The surface covered by the binder, on a GyrI-like domain-containing protein from Chitinibacter, was made up of a helix, parts of nearby strands and several loops, with hydrophobic side chains lying among charged ones. The binder was a helical miniprotein of 66 residues. All complexes were modelled, so structures and binding outcomes alike were predictions rather than measurements.

Target sequence: MKVTVQQLPPTRVAYLHQVGPYDDSIGRLWQQFMGQLQALQLPFLQHFGISYDNPLQTPPEQCRYATATEVGADFVASGEMQTMEMPGGLYACAEFTGLPDDCRAVWQNLLTEWLPNSDYVFDCERAGFEHYLPTDCFDQQTGAFSCRLCAPVKVRQ

Starting binder: SEKLKKYLGSLSEKELNAYLNMLMIAYARDPKDYARKRGKKLTREEALKEIREIAEELRKIWEEER

The predicted pose of the binder on its target:
């Protein structure tokens, strides 16, 4: 597993979100989101997938997920799409390639093996995310894809 | 592992809660996949119960190590 620590800048994003159980509806949200980005002819700079809520503590009907894309200062959101500022900062980013079912093991290794052996600690003030770049791949037939799984960190004090 | 135990013990309670939340999101986002990867035939509720027990065990380690 390849992990890099990256300083990401604050990033203005346009996003869609859903509220409801974390299940295959997330894939449908991504399909809807990508269709809207294509219709708006937005360039693909960065995408983010953000799970906000812990399913062990948050009722399924209240769990929030967002699909987000970087936009410029001139972008004006309409319809269901909204904008927000993602805070940036240091992230421990695990390179991922595989099927959706394989993500959990990479997150587990990042948080329970890599992070404890590093000079970094988890930053409780920021959300983690899936980070997608134009160089990433997606195999429509198998569902295999690539991204970075990014955990917010600080240098150990 | 001993490194994990020391790491957990270094966290404030607020930091531990956020760390566990992120780790548990990863585990609990697909409870049936959790069960499949462990070679178990669990219902969704049974898998969530096991994942909750993992979180409780990590919190206990934090209490012992802090």
């Amino acid at each position: 597993m390849k992990v890099t620590v990256q300083q990401l800048p604050p990033t203005r994003v346009a996003y869609l979100h859903q509220v409801g159980p974390y299940d295959d509806s997330i894939g449908r949200l991504w399909q809807q989101f990508m269709g809207q980005l294509q219709a708006l002819q937005l360039p693909f700079l960065q995408h983010f997938g953000i799970s906000y809520d812990n399913p062990l503590q948050t009722p399924p009907e209240q769990c929030r997920y967002a699909t987000a894309t970087e936009v410029g200062a001139d972008f004006v959101a309409s319809g269901e799409m909204q904008t927000m500022e993602m805070p940036g900062g240091l992230y421990a980013c695990a390179e991922f390639t595989g099927l959706p079912d394989d993500c959990r093991a990479v997150w587990q290794n990042l948080l329970t093996e890599w992070l404890p052996n590093s000079d970094y600690v988890f930053d409780c003030e920021r959300a983690g995310f899936e980070h997608y770049l134009p160089t990433d791949c997606f195999d429509q037939q198998t569902g295999a894809f690539s991204c970075r799984l990014c955990a917010p960190v600080k240098v150990r004090q | 592992s001993e490194k994990l135990k020391k790491y957990l013990g270094s966290l404030s309670e607020k930091e531990l809660n956020a760390y566990l939340n992120m780790l548990m999101i990863a585990y609990a986002r697909d409870p049936k996949d959790y069960a499949r990867k462990r070679g178990k035939k669990l219902t969704r509720e049974e898998a969530l119960k096991e994942i909750r027990e993992i979180a409780e065990e990590l919190r206990k380690i934090w209490e012992e190590e802090r």

Each mutant was built on the working design, the best so far, and carried forward only if it did better. Mutated positions always belonged to the binder, and the residues they touched to the target.

The first mutant was A18→E/M22→W/Y27→D. A18 had rested on F122 and C124, M22 on a patch including W107 and F122, and Y27 on R104 and Q108. Binding after these mutations was predicted to deteriorate. No reliable pose emerged, but charge and extra bulk may have suited the hydrophobic patch poorly.

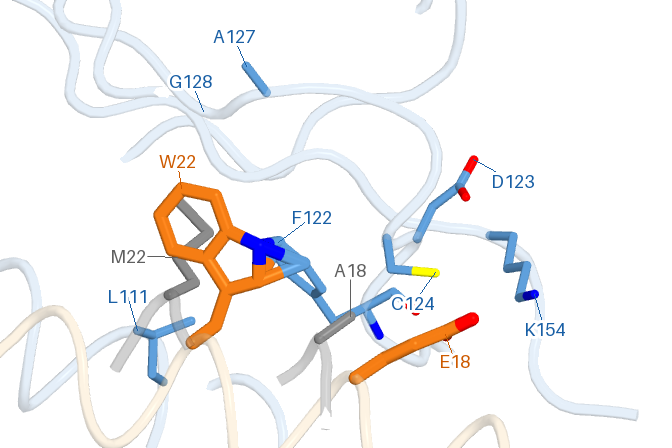
M22→W and A18→E near target L111, F122 and C124, with old side chains gray, new ones orange and target residues blue. Throughout, dashed lines are the polar contacts of just the one model drawn; the text goes by what most predictions agree on, which may be fewer bonds.

In Y7→Q/S10→Q/Y27→R, Y7 had lain against L115, P116 and V121, S10 had grazed R156, and Y27 had hydrogen-bonded to Q108. With these mutations, the binder's predicted engagement was impaired. Its placement was uncertain; losing two aromatic rings was one possible cause.

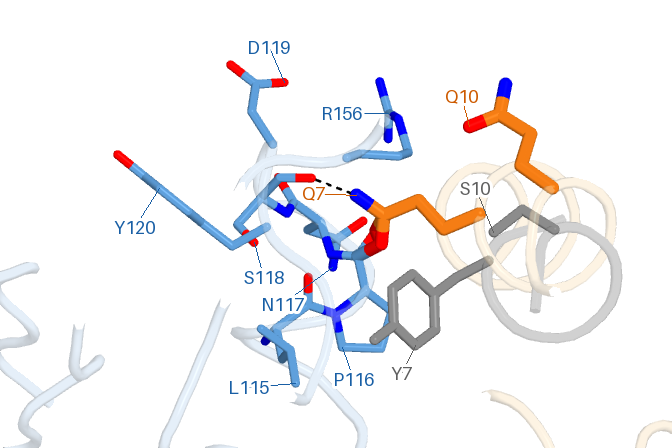
Y7→Q and S10→Q near target L115, P116 and R156.

Y19→W replaced a tyrosine on binder helix 2 that touched L111 and F122 and hydrogen-bonded to the L111 backbone. Judged against the working design, the predicted hold was far firmer. Tryptophan kept those contacts and added T112, suggesting that its larger ring filled the site better while still donating a hydrogen bond. This became the working design.

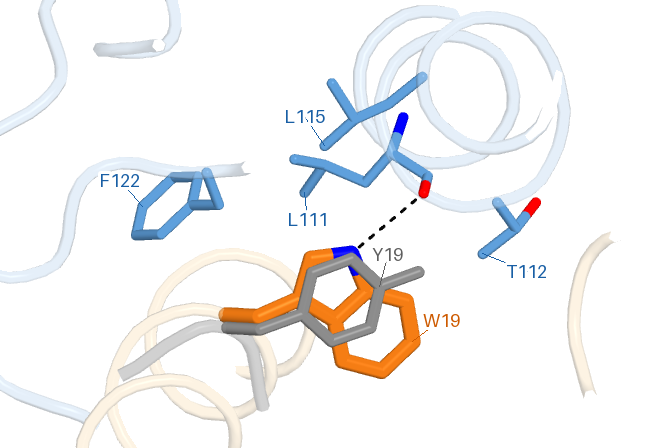
Y19→W among target L111, T112, L115 and F122.

L4→I/L48→S/I51→M altered L4, which sat on T112, along with L48 and I51, which respectively brushed and pressed against L56. For this mutant, predicted binding deteriorated sharply. The new side chains kept the same partners, so the contacts did not explain the loss.

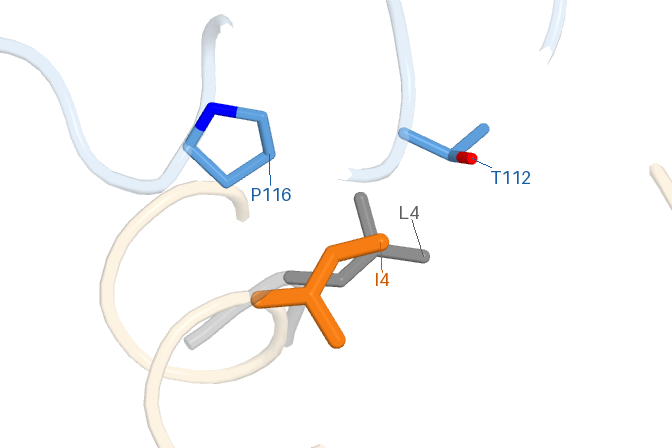
L4→I beside target T112 and P116.

Before K3→R/K14→E/K37→R, K3 had touched N117, K14 had formed a salt bridge with E125, and K37 had bonded to the D101 backbone. Binding was predicted to weaken. R3 gained a hydrogen bond to N117 and R37 a salt bridge with D102, but E14 lost the pairing with E125, which may have outweighed both.

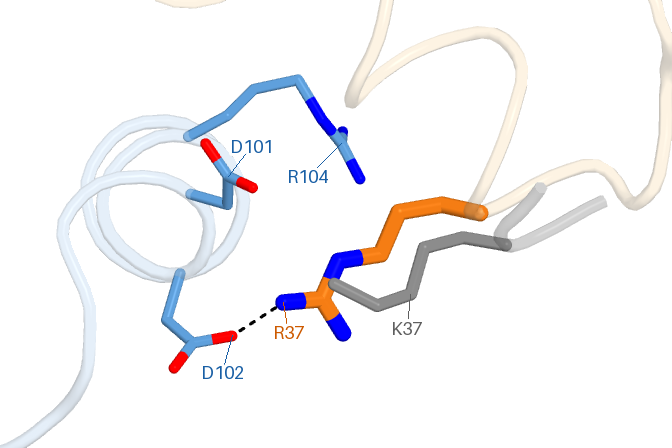
K37→R near target D101, D102 and R104.

N21→R/Y27→N/I51→A changed the hydrogen-bond partners of N54 and Q108, and an isoleucine lying on L56. If the binder took on all three, its engagement was expected to be severely impaired. The model could not place it with confidence, and no one mutation could be blamed.

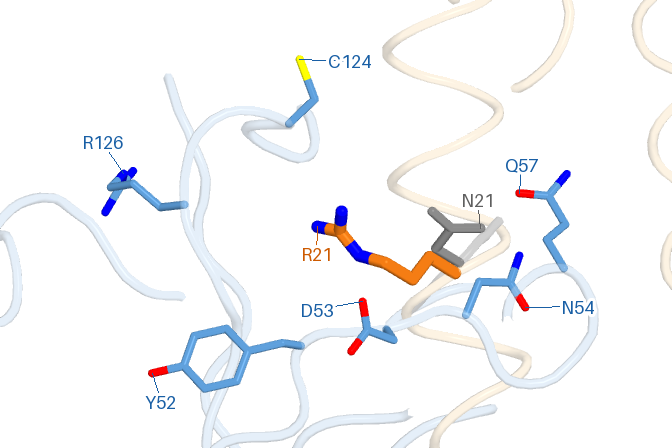
N21→R near target D53, N54 and Q57.

A26→I enlarged an alanine nestled against R104 and W107. Compared with the working design, the modelled hold was far looser. Isoleucine reached L111, but binder W19 lost contact with target F122, and binder Y7 lost its hydrogen bond to that residue's backbone. In these surroundings, the added bulk seemed to shift the binder.

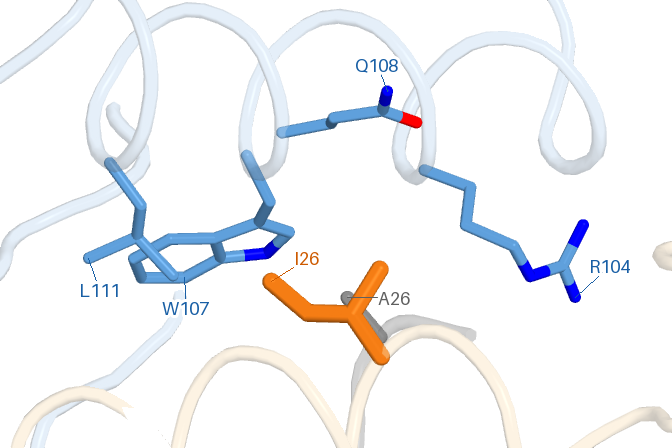
A26→I beside target R104, W107 and L111.

In Y7→F/A18→S/L23→M, Y7 had bonded to the F122 backbone, A18 had touched F122 and C124, and L23 had met Q108, L111 and T112. Predicted binding fell steeply. No dependable pose was found, though phenylalanine necessarily lacked tyrosine's hydrogen-bonding hydroxyl.

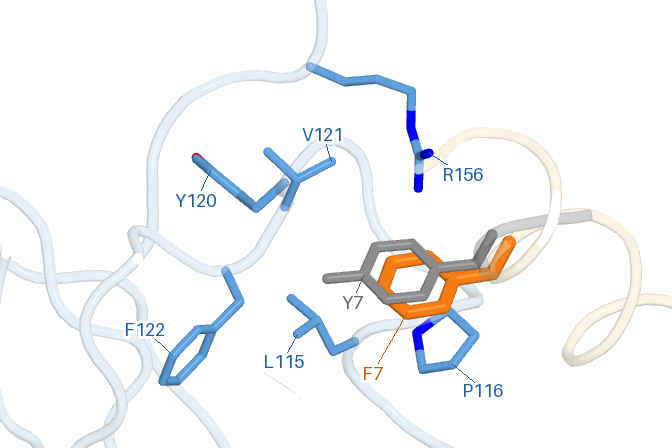
Y7→F near target L115, P116 and F122.

K3→T/K14→N/R29→L removed the lysines at N117 and E125, and an arginine that lay on Y22, bonded to S51 and paired with E130. Binding was predicted to deteriorate greatly. The arrangement was unresolved, but neutral replacements could not have kept the salt bridges.

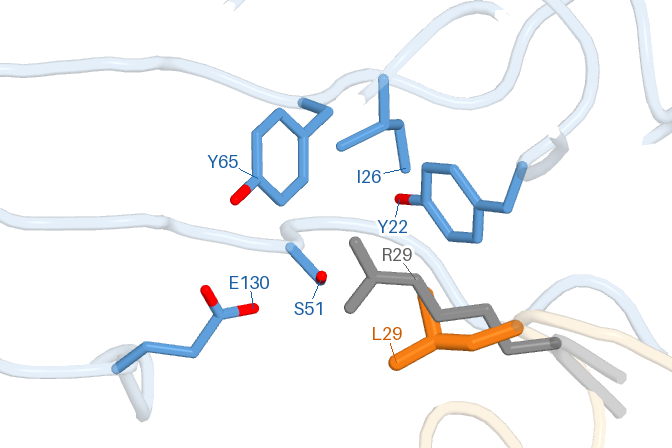
R29→L near target Y22, S51 and E130.

For E15→L/W19→R/A55→H, E15 had paired with K154, W19 had covered L111, T112 and F122, and A55 had lacked a steady partner. The binder's engagement was expected to suffer badly. No trustworthy pose resulted; putting a charge on hydrophobic surface was a plausible cause.

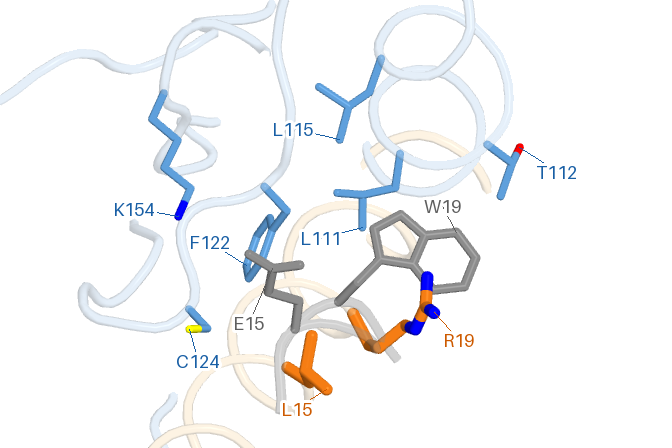
W19→R and E15→L, overlaid on the earlier design's pose, near target L111, F122 and K154.

S10→F replaced a serine on binder helix 1 that by now hydrogen-bonded to R156. Against the working design, the predicted hold was much looser. Phenylalanine only skimmed R156, apparently giving up a polar bond for little packing.

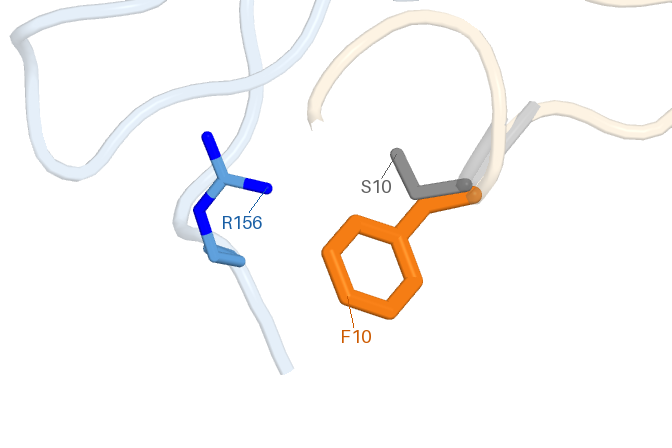
S10→F beside target R156.

L23→I/R36→N/R52→E involved L23 on Q108, L111 and T112, R36 in a salt bridge with D101, and R52 on L56. For this mutant, computed binding worsened markedly. The pose was uncertain, and either reshaping the leucine or losing positive charge could have contributed.

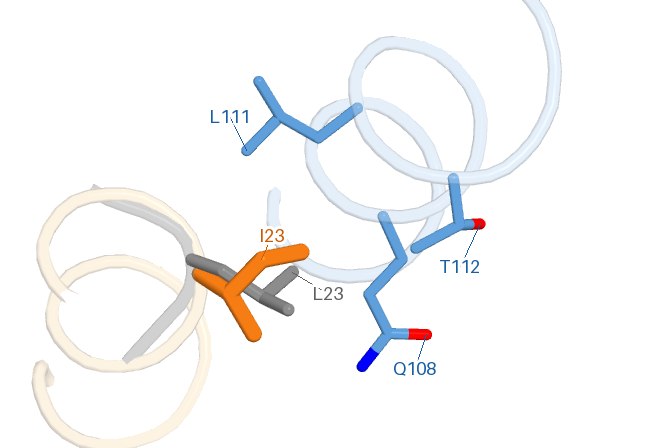
L23→I beside target Q108, L111 and T112.

R52→M changed only that arginine, which leaned on L56 from binder helix 4. Binding was predicted to deteriorate. Methionine still touched L56, and binder K37 even gained a salt bridge with D102, leaving the decline unexplained.

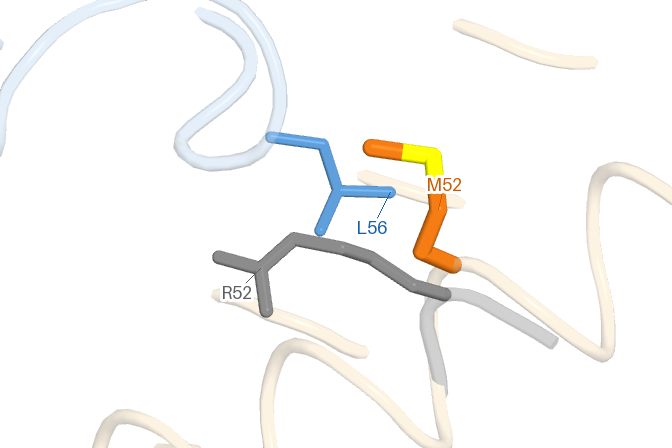
R52→M beside target L56.

L4→M/W19→K/L23→V altered three residues that all touched T112, the latter two also L111. Once the binder took these on, its predicted engagement was severely impaired. No convincing pose emerged. Like arginine earlier, lysine at position 19 probably made a poor substitute for an aromatic ring.

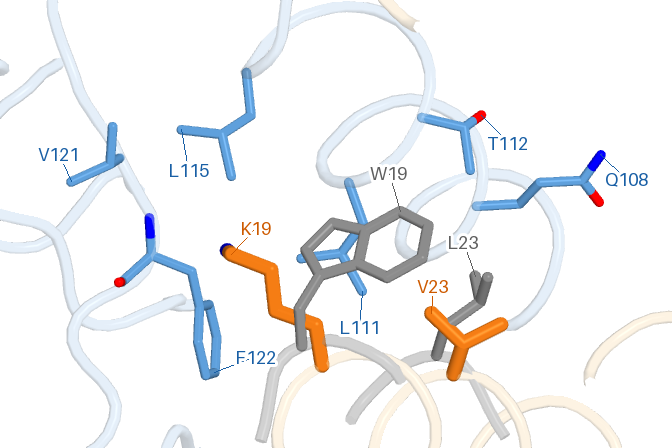
W19→K and L23→V, overlaid on the earlier design's pose, near target L111, T112 and F122.

M22→N replaced the methionine lying against W107, L111, F122 and G128. Judged against the working design, the computed hold was far looser. Although the binder could not be placed reliably, this lone mutation suggested that a short polar amide could not stand in for a flexible hydrophobic chain.

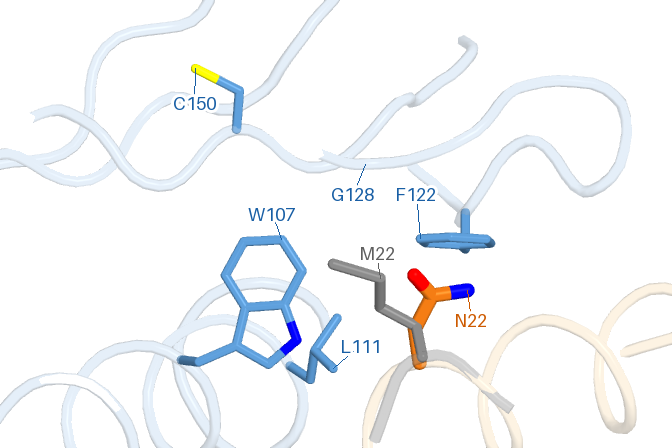
M22→N among target W107, L111 and F122.

In A26→I/Y27→L/D33→G, A26 had touched R104 and W107, Y27 had bonded to Q108, and D33 had paired with R104 while lying close to the like-charged D101. For this mutant, predicted binding improved greatly. I26 kept alanine's partners, L27 settled on R104, and the G33 backbone hydrogen-bonded to R104, which gained a salt bridge with binder D30. Since A26→I alone had fared badly, the smaller neighbours may have made room for it, and removing D33 may have eased repulsion. All three were carried forward.

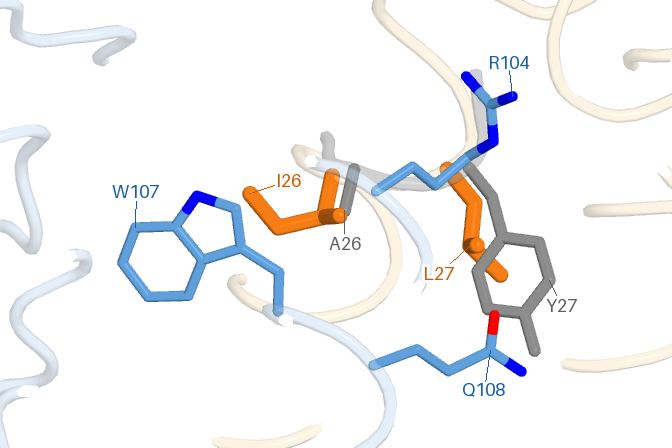
A26→I and Y27→L beside target R104, W107 and Q108.

L4→I/K14→Y/L27→M changed L4 on T112, K14 paired with E125, and the new L27 on R104. Binding was predicted to decline. I4 added P116, but Y14 offered E125 only a hydrogen bond and M27 left R104 for Q108; either exchange might have been costly.

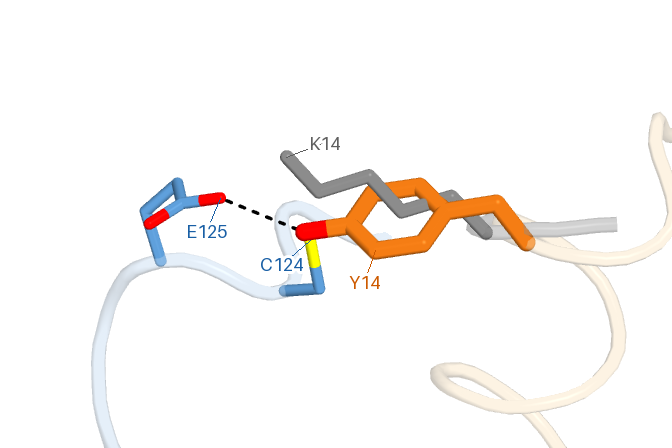
K14→Y beside target C124 and E125.

Y34→D replaced a tyrosine on binder helix 3 that made only glancing contact with R104. With this mutation, engagement was expected to be greatly impaired. No pose was credible, and so small a contact did not explain the loss. Perhaps the ring had supported the binder's own fold.

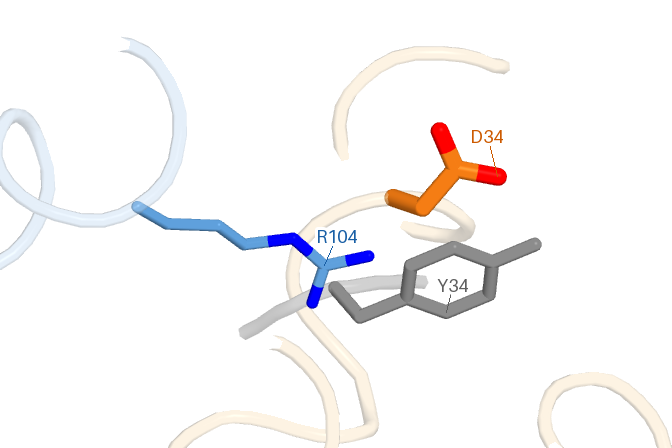
Y34→D near target R104.

In A18→T/R29→V/R38→W, A18 had sat on F122 and C124, R29 had engaged Y22, S51 and E130, and R38 had brushed Q108. Relative to the working design, the predicted hold was much looser. The placement was doubtful, but valine, like leucine before it, could not have reproduced R29's polar bonds.

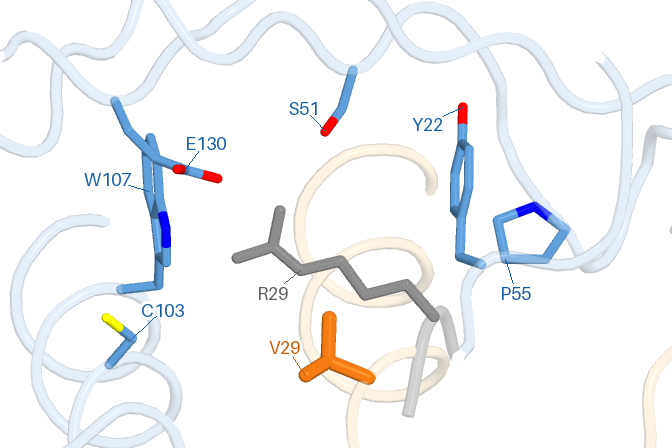
R29→V near target Y22, S51 and E130.

The best design overall thus carried Y19→W/A26→I/Y27→L/D33→G. It had a confidently modelled interface and was predicted to bind far better than the starting binder.

Final binder: SEKLKKYLGSLSEKELNAWLNMLMIILARDPKGYARKRGKKLTREEALKEIREIAEELRKIWEEER

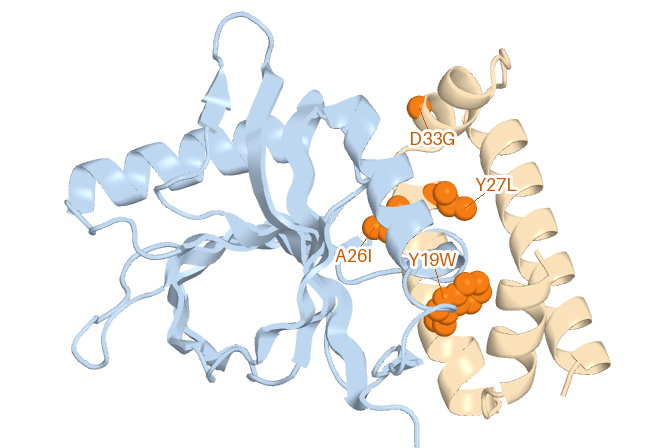
The final complex, with the target pale blue, the binder pale orange and side chains that differ from the start as orange spheres.

The predictions favored a hydrophobic face on binder helix 2 against target W107, L111, T112 and F122. The clearest preferences were tryptophan at binder position 19 and methionine at 22, with A18 and L23 retained alongside. Isoleucine at 26 was favored only in company with leucine at 27 and glycine at 33, around target R104.

At the rim, the predictions favored keeping binder K14 opposite target E125, R29 opposite E130, and R36 and K37 by the acidic D101 and D102, along with Y7 on L115 and P116, although these were tested only in combinations. Single mutations supported keeping binder S10, Y34 and R52. The changes to avoid were polar or charged side chains on the hydrophobic patch, added bulk without room for it, and the loss of salt bridges with no replacement.